Client: The target is a bacterial restriction endonuclease subunit S: MIKKRLIYIYIYIRVRELFDIQRGKAIYTKTYCKNHKGEYPVFSADNNKPLAFRDDYDYDGKYLTSSVNGLAGILTIIDGKFSATADRVIFIPKLEDINLHYVKNILEPILRNKIKGRMGLMGKNEFTKLNPRMIENELIPIPFNSYGEPFLEKQFMISNKFNTVENIKKKIYDGLNELLDTEILF

The starting minibinder is: MLFLVVRYDDDDDDDDLRKRFPIELDGGGDEPIYATVYAPDDIDEEEVLEVVAEIVRKVMKLLR

Modelled complex:
């Protein structure tokens, strides 16, 4: 029956059931990498750039990651051949067909709110350490199709809605900054 | 067991208000599992529950 194939369900699933959270290795220091030079990046606490490069890799593919003591609860997707230090955790998928951007879009606001609830006197731009066990216990609504498979198309559609909202916020932010930075018009 | 319906952008779906069903689910532990079901309005409730039960059973195998 075609109508039964239109049925789908969101099930709230804990992060630890979707991913094994694996900590990187403490051996990967700048000195270690200097003695094992190569082309493969080694990521640490910095979300924007690798700590160093080495001659091998521990991961090959697309992974959701986070620094152990990350500011703002930022989740970073790394794609390629890389390694991580003990200051970064790698989310190793337990299931196929889980969209990492969808998970990032859902999980980051949750983590951000938990960090806000633990912020200092000013209530902004101050962050506390994020316990990896707190991440593991968070619930993510995962859509499943009528065949019992993760519904990738729905994950993609929802992720696109998140990205659209973020783009609008960015346009508003950029417009306000442009107005505030307006120089003499003449 | 309680279901929480999470509706994203009602305007986008153009509204098939889909039935919610309370479902008691056996997770991999003693914790309740929460779910929200979406189905066409004109499918019999018993039929929806049968499909949902089969989906949940398959998902439990995946999560084991």
């Amino acid at each position: 029956m075609i109508k039964k194939r239109l049925i789908y369900i969101y099930i709230y699933i804990r992060v630890r059931e979707l991913f094994d959270i694996q900590r990187g290795k403490a051996i990967y220091t700048k000195t270690y990498c200097k003695n094992h030079k190569g082309e493969y990046p080694v990521f640490s606490a910095d979300n924007n750039k690798p700590l160093a490069f080495r001659d091998d890799y521990d991961y090959d593919g697309k992974y959701l990651t986070s620094s152990v003591n990350g500011l703002a609860g930022i989740l970073t997707i790394i794609d390629g051949k890389f390694s991580a230090t003990a200051d970064r955790v790698i989310f190793i998928p337990k299931l196929e067909d889980i969209n990492l951007h969808y998970v990032k879009n859902i999980l980051e606001p949750i983590l951000r709110n938990k960090i806000k609830g633990r912020m200092g006197l000013m209530g902004k731009n101050e962050f506390t350490k994020l316990n990896p066990r707190m991440i593991e216990n968070e619930l993510i609504p995962i859509p499943f199709n009528s065949y019992g498979e993760p519904f990738l198309e729905k994950q993609f559609m929802i992720s696109n809605k998140f990205n659209t909202v973020e783009n609008i916020k960015k346009k508003i932010y950029d417009g306000l900054n442009e107005l505030l930075d307006t120089e003499i018009l003449f | 067991m309680l279901f929480l319906v999470v509706r994203y952008d009602d305007d986008d779906d153009d509204d098939d208000l889909r039935k919610r069903f309370p479902i008691e689910l056996d997770g991999g532990g003693d914790e309740p599992i929460y779910a929200t079901v979406y189905a066409p309005d004109d499918i019999d409730e018993e039929e929806v529950l049968e499909v949902v039960a089969e989906i949940v059973r398959k998902v439990m195998k995946l999560l084991r």

Where do they meet?

Consultant: Binder residues 34 to 38 pair, backbone to backbone, with the target strand carrying Tyr8, Tyr10 and Tyr12. A binder helix covers target Ile7, Ile9, Ile11 and Ile13 and reaches the loop around Ser146. Every structure and effect on binding here is computed, not measured.

Client: Binder Glu47 forms a salt bridge with target Lys4. Is glutamine in its place likely to strengthen binding?

Consultant: No, it probably weakens it. No reliable pose emerges, perhaps because neutral glutamine cannot keep the charge pairing.

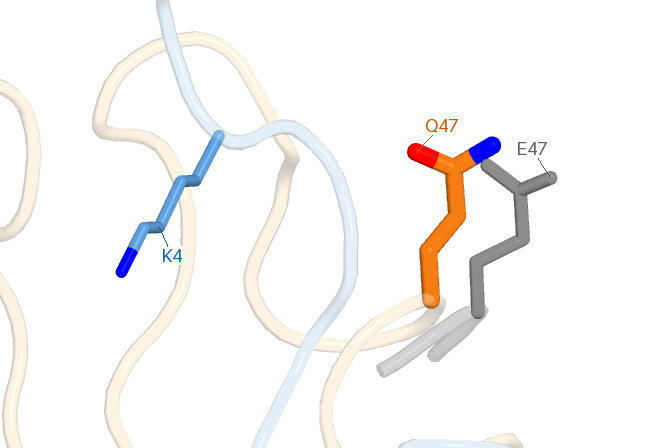
Glutamine (orange) in place of Glu47 (gray), with target Lys4 (blue). These views use one predicted model apiece and draw its polar contacts as dashes; only those that persist from model to model count as bonds in the text.

Client: Loop residue Ile43 touches target Lys3 and Ile7. True or false: with methionine in its place, the design binds less well.

Consultant: False; it is predicted to bind better, and becomes the running best. Met43 keeps both contacts and adds target Lys4, plausibly through its longer, flexible reach.

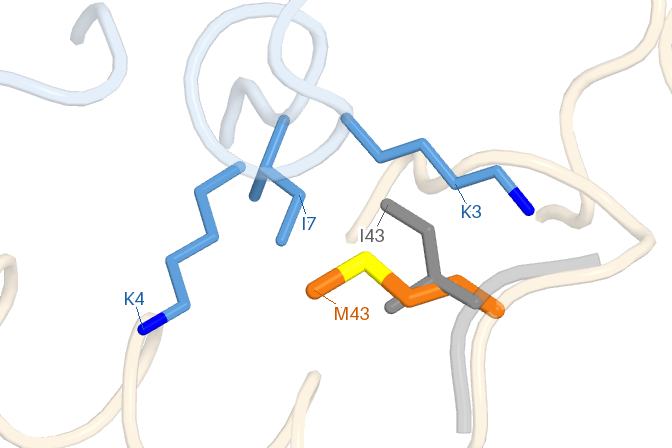
Methionine in place of Ile43, with target Lys3, Lys4 and Ile7.

Client: Would tyrosine in place of Ala35, which nestles against target Ile9 and Ile11, mature affinity?

Consultant: No, predicted affinity erodes sharply. There is no dependable pose; the ring probably lacks room.

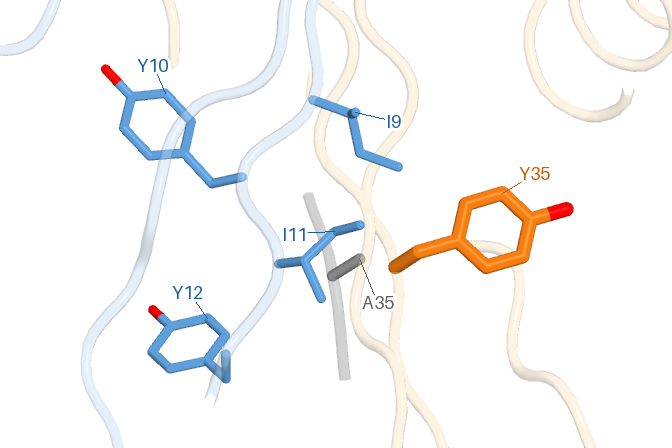
Tyrosine in place of Ala35, overlaid on the earlier pose, with target Ile9 and Ile11.

Client: Would leucine in place of Pro40, at the strand's end against target Leu6, hurt binding?

Consultant: Yes, it's predicted to hurt badly. The pose becomes uncertain; proline's rigidity may shape the strand's end.

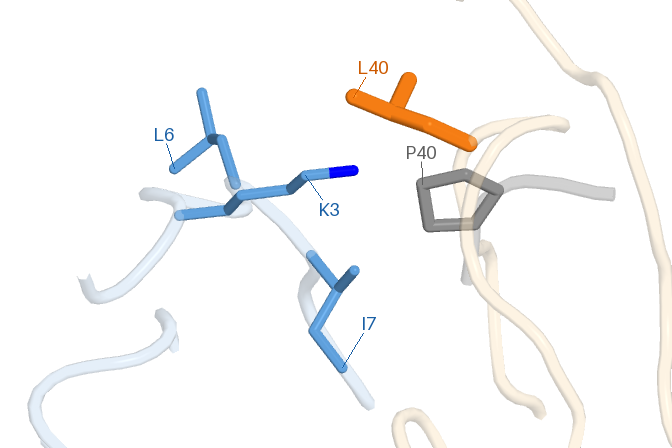
Leucine in place of Pro40, with target Lys3, Leu6 and Ile7.

Client: Tyr38 pairs with target Tyr8's backbone and lies against Tyr8 and Tyr10. How does binding shift with leucine in its place?

Consultant: Far downward, in the prediction, with no trustworthy pose. Leucine may fit this strand position poorly.

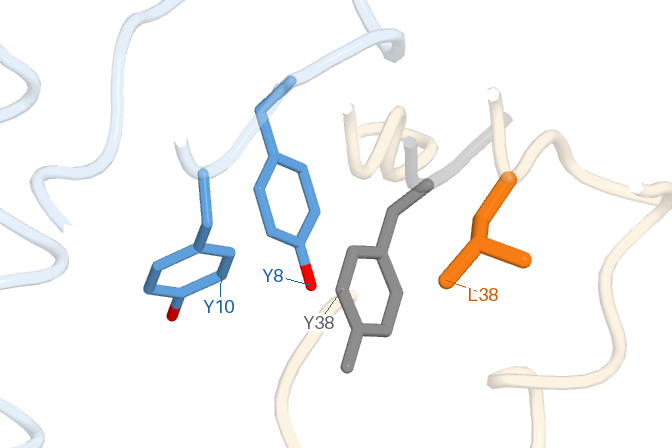
Leucine in place of Tyr38, overlaid on the earlier pose, with target Tyr8 and Tyr10.

Client: Is arginine in place of helix residue Ile55, which touches target Ser146, likely to strengthen binding?

Consultant: No, it probably weakens it. Arginine reaches target Ile9 and hydrogen-bonds to the backbone of Phe144 and Asn145, but partly burying its charge may cost more than that returns.

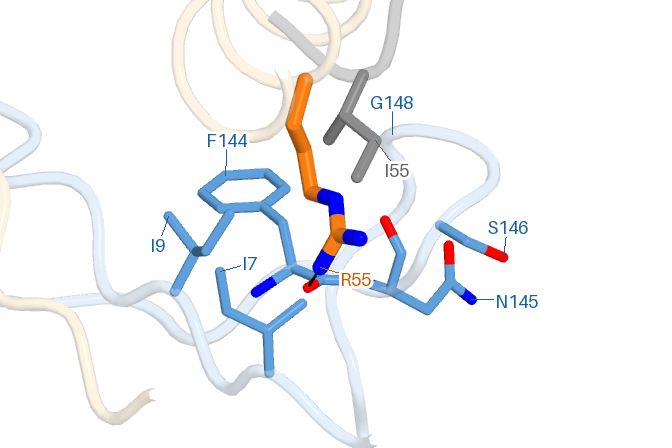
Arginine in place of Ile55, with target Ile9, Phe144, Asn145 and Ser146.

Client: Strand residue Ile33 grazes target Ile11 and Tyr12. True or false: with valine in its place, binding falls below the running best.

Consultant: True, modelled binding is weaker. Valine grazes only Ile11, a small difference that hardly explains the loss.

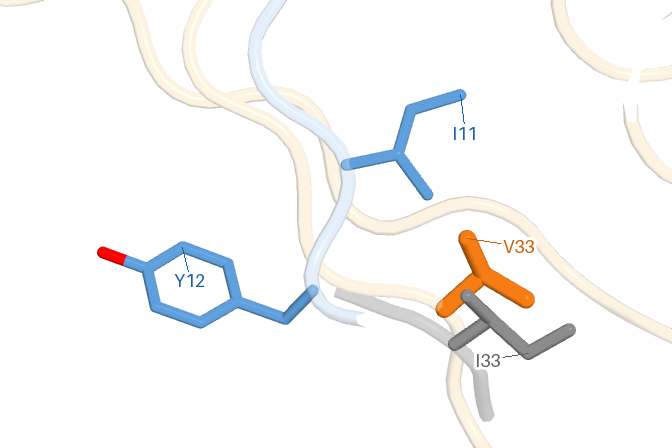
Valine in place of Ile33, with target Ile11 and Tyr12.

Client: Consider glutamate in place of that Ile33, phenylalanine in place of Tyr38 and lysine in place of Pro40. The latter two positions cover target Tyr8, Tyr10 and Leu6. Does affinity mature?

Consultant: No, computed affinity erodes greatly, and no convincing pose forms. Losing proline may contribute again, but no substitution is isolated.

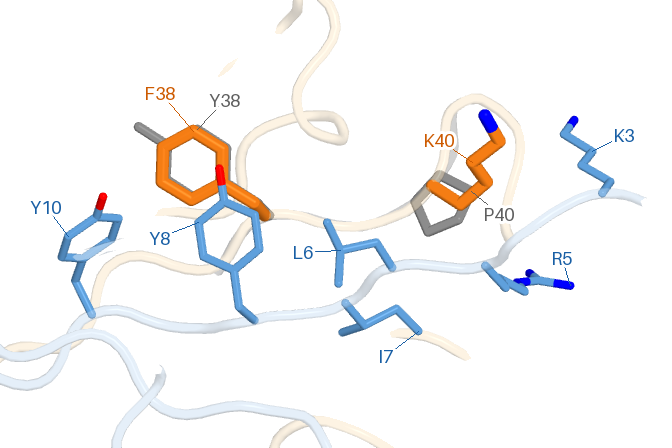
Phenylalanine and lysine in place of Tyr38 and Pro40, with target Leu6, Tyr8 and Tyr10.

Client: Would phenylalanine in place of Thr36, which pairs with target Tyr10's backbone, hurt?

Consultant: No, likely no real effect, and it isn't kept. The pairing persists and the ring meets target Tyr10 and Tyr12, apparently without net benefit.

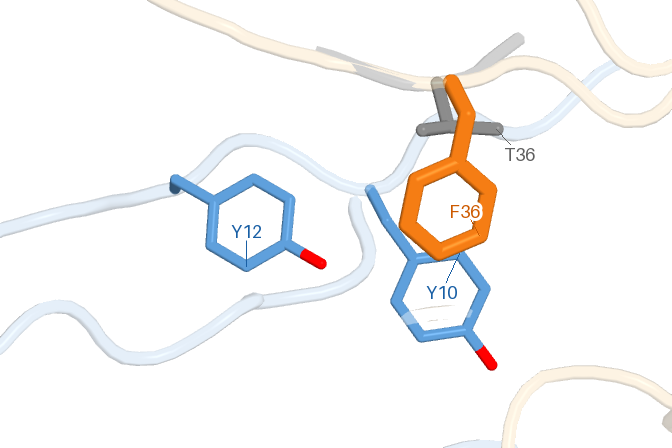
Phenylalanine in place of Thr36, with target Tyr10 and Tyr12.

Client: How does binding shift with leucine in place of Tyr34, histidine in place of Tyr38 and methionine in place of Ile55? The originals touch the target's Tyr12, its Tyr8 and Tyr10, and its Ser146, respectively.

Consultant: Steeply downward, by prediction. Strand pairing survives and Met55 adds target Ile7, Tyr8 and Ile9, but binder Asp42 and Met43 lose their hold on target Lys3 and Lys4. Blame cannot be apportioned.

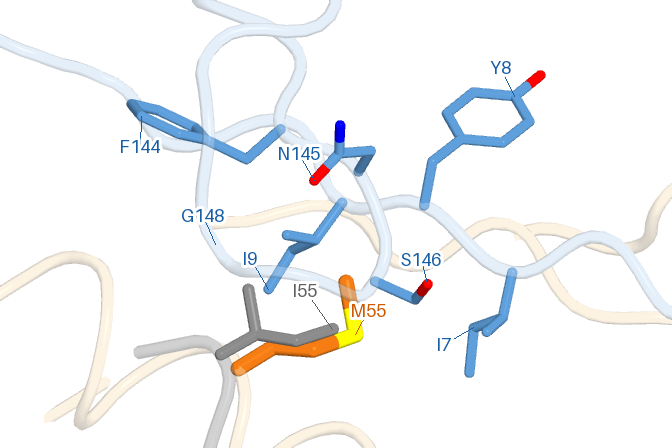
Methionine in place of Ile55, with target Ile7, Tyr8, Ile9 and Ser146.

Client: Arg18 grazes target Leu6 and Tyr8, Tyr34 lies on Tyr12, and Glu47 touches Lys4. Are leucine, phenylalanine and histidine in their respective places likely to strengthen binding?

Consultant: No, they probably weaken it greatly. Leu18 settles on target Tyr8, but Phe34 keeps only its backbone pairing and His47 disengages. Either loss could matter.

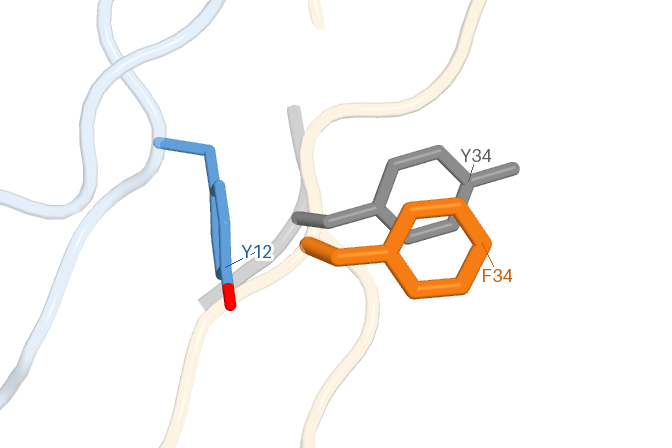
Phenylalanine in place of Tyr34, with target Tyr12.

Client: Gly27 has no lasting contact, Tyr38 lies on target Tyr8 and Tyr10, and Val51 on Lys4 and Ile7. True or false: phenylalanine, isoleucine and asparagine in their respective places weaken binding.

Consultant: True, as modelled. Asn51 retains only target Ile7, and neither Phe27 nor Ile38 engages steadily, suggesting the strand's end loosens in this combination.

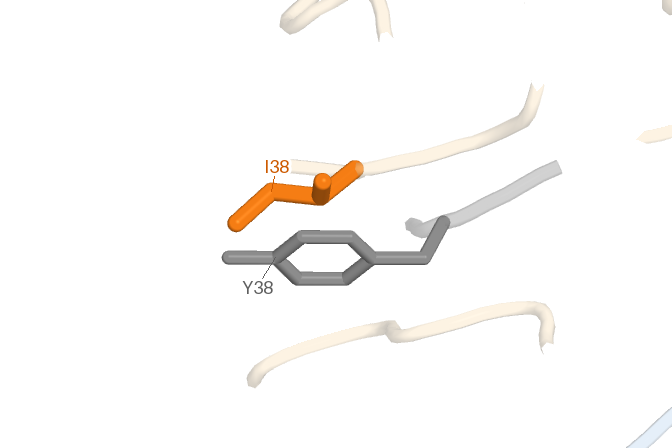
Isoleucine in place of Tyr38, with the old binder overlaid on the new pose.

Client: Would threonine in place of Ile55, beside target Ser146, mature affinity?

Consultant: No, expected affinity drops sharply. Threonine touches target Ile9 and hydrogen-bonds to Ser146's backbone, while binder Ala35 loses Ile9. As with arginine, polarity seems unwelcome here.

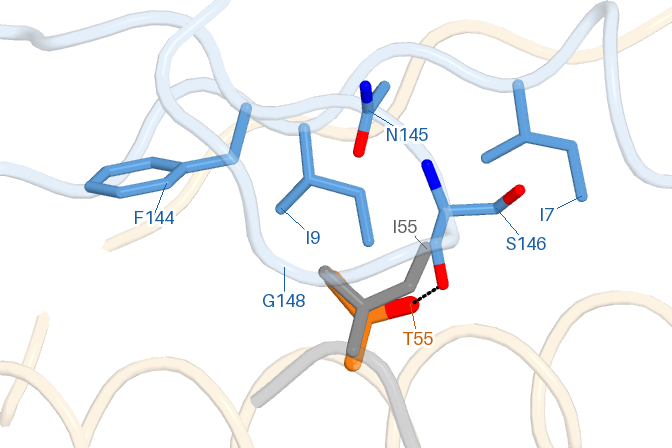
Threonine in place of Ile55, with target Ile9 and Ser146.

Client: Tyr34 touches target Tyr12, Ala39 touches Ile7, and Leu63 touches Ile13 and Leu95. Would tryptophan, aspartate and valine in their respective places hurt?

Consultant: Yes, they're predicted to hurt severely, leaving no credible pose. A charge against Ile7 is one possible cause.

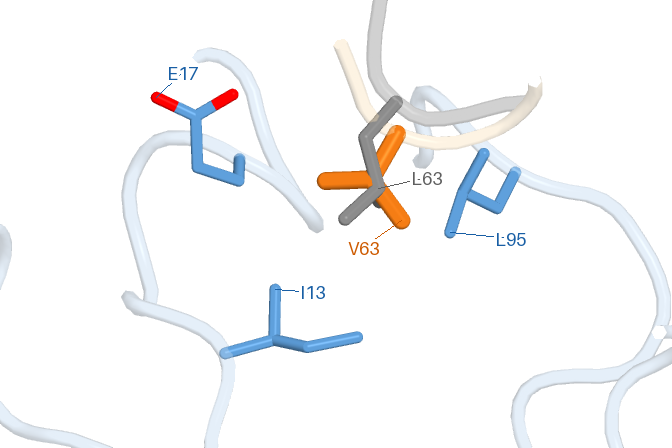
Valine in place of Leu63, with target Ile13, Glu17 and Leu95.

Client: Arg18 grazes target Leu6 and Tyr8, Val51 touches Lys4 and Ile7, and Val52 grazes Ile7 and Ile9. How does binding shift with leucine, glutamine and alanine in their respective places?

Consultant: Upward, by prediction, so all three join Met43 in the running best. Leu18 rests on target Tyr8, while Gln51 and Ala52 only brush the target. Binder Val37 gains target Ile7 and Val56 gains Ile11, so hydrophobic seating may improve, though no single substitution earns the credit.

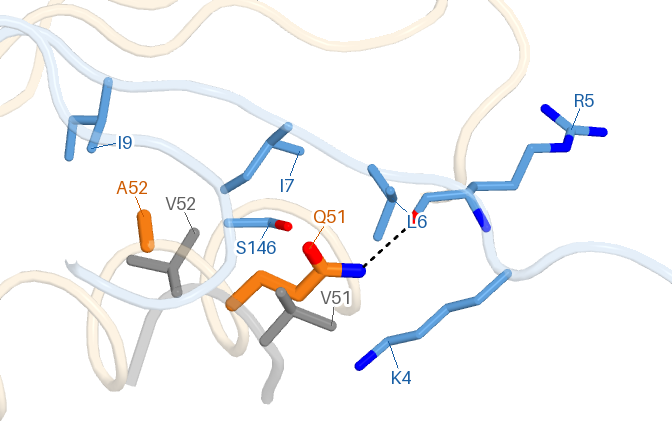
Glutamine and alanine in place of Val51 and Val52, with target Lys4, Ile7 and Ile9.

Client: Tyr38 lies on target Tyr8 and Tyr10, Gln51 brushes Arg5 through Ile7, and Lys58 brushes Tyr147. Are valine, isoleucine and tyrosine in their respective places likely to strengthen binding?

Consultant: No, they probably weaken it greatly. Val38 keeps its partners, Ile51 meets target Ile7, and Tyr58 meets Gly148. Binder Val37 and Leu62 lose target Ile7 and Leu95, perhaps reflecting poorer seating.

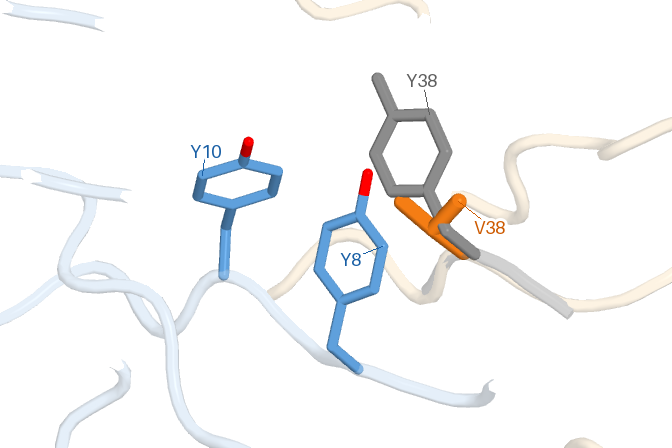
Valine in place of Tyr38, with target Tyr8 and Tyr10.

Client: Val6 and Leu25 lack steady contacts, while Tyr38 has target Tyr8 and Tyr10. True or false: methionine in place of Val6, with isoleucine in place of both others, weakens binding.

Consultant: False; predicted binding is about equal, and the running best stands. Here Ile38 keeps the backbone pairing and both neighbours, so a ring seems dispensable in this setting.

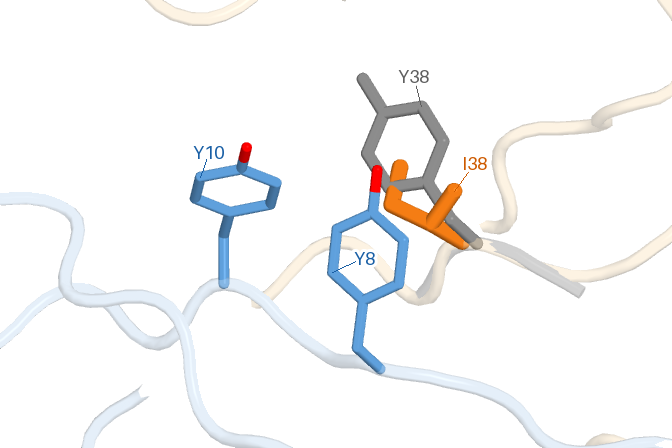
Isoleucine in place of Tyr38, with target Tyr8 and Tyr10.

Client: Which design is best overall?

Consultant: The one with Leu18, Met43, Gln51 and Ala52, predicted to bind far better than the start: MLFLVVRYDDDDDDDDLLKRFPIELDGGGDEPIYATVYAPDDMDEEEVLEQAAEIVRKVMKLLR

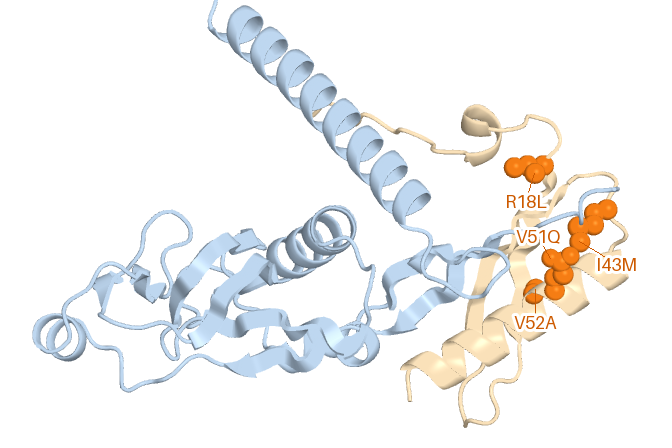
The final complex, with the target pale blue, the binder pale orange and substituted side chains as orange spheres.

Client: What does this target want from a binder?

Consultant: The predictions favor strand pairing through binder positions 34, 36 and 38, with nonpolar cover for the target's isoleucines from Val37, Ala39, Met43, Ile55, Val56, Val59 and Leu63. They favor small alanine at 35, proline at 40, isoleucine at 33, and Leu18, Gln51 and Ala52 as a set. Tyrosine is the safest choice at 34 and 38, although isoleucine at 38 is tolerated in one combination.

They disfavor bulk at 35, leucine at 38 or 40, polar or charged side chains at 55 and, at least in the starting design, glutamine at 47. Extra contacts or hydrogen bonds alone do not ensure better predicted binding.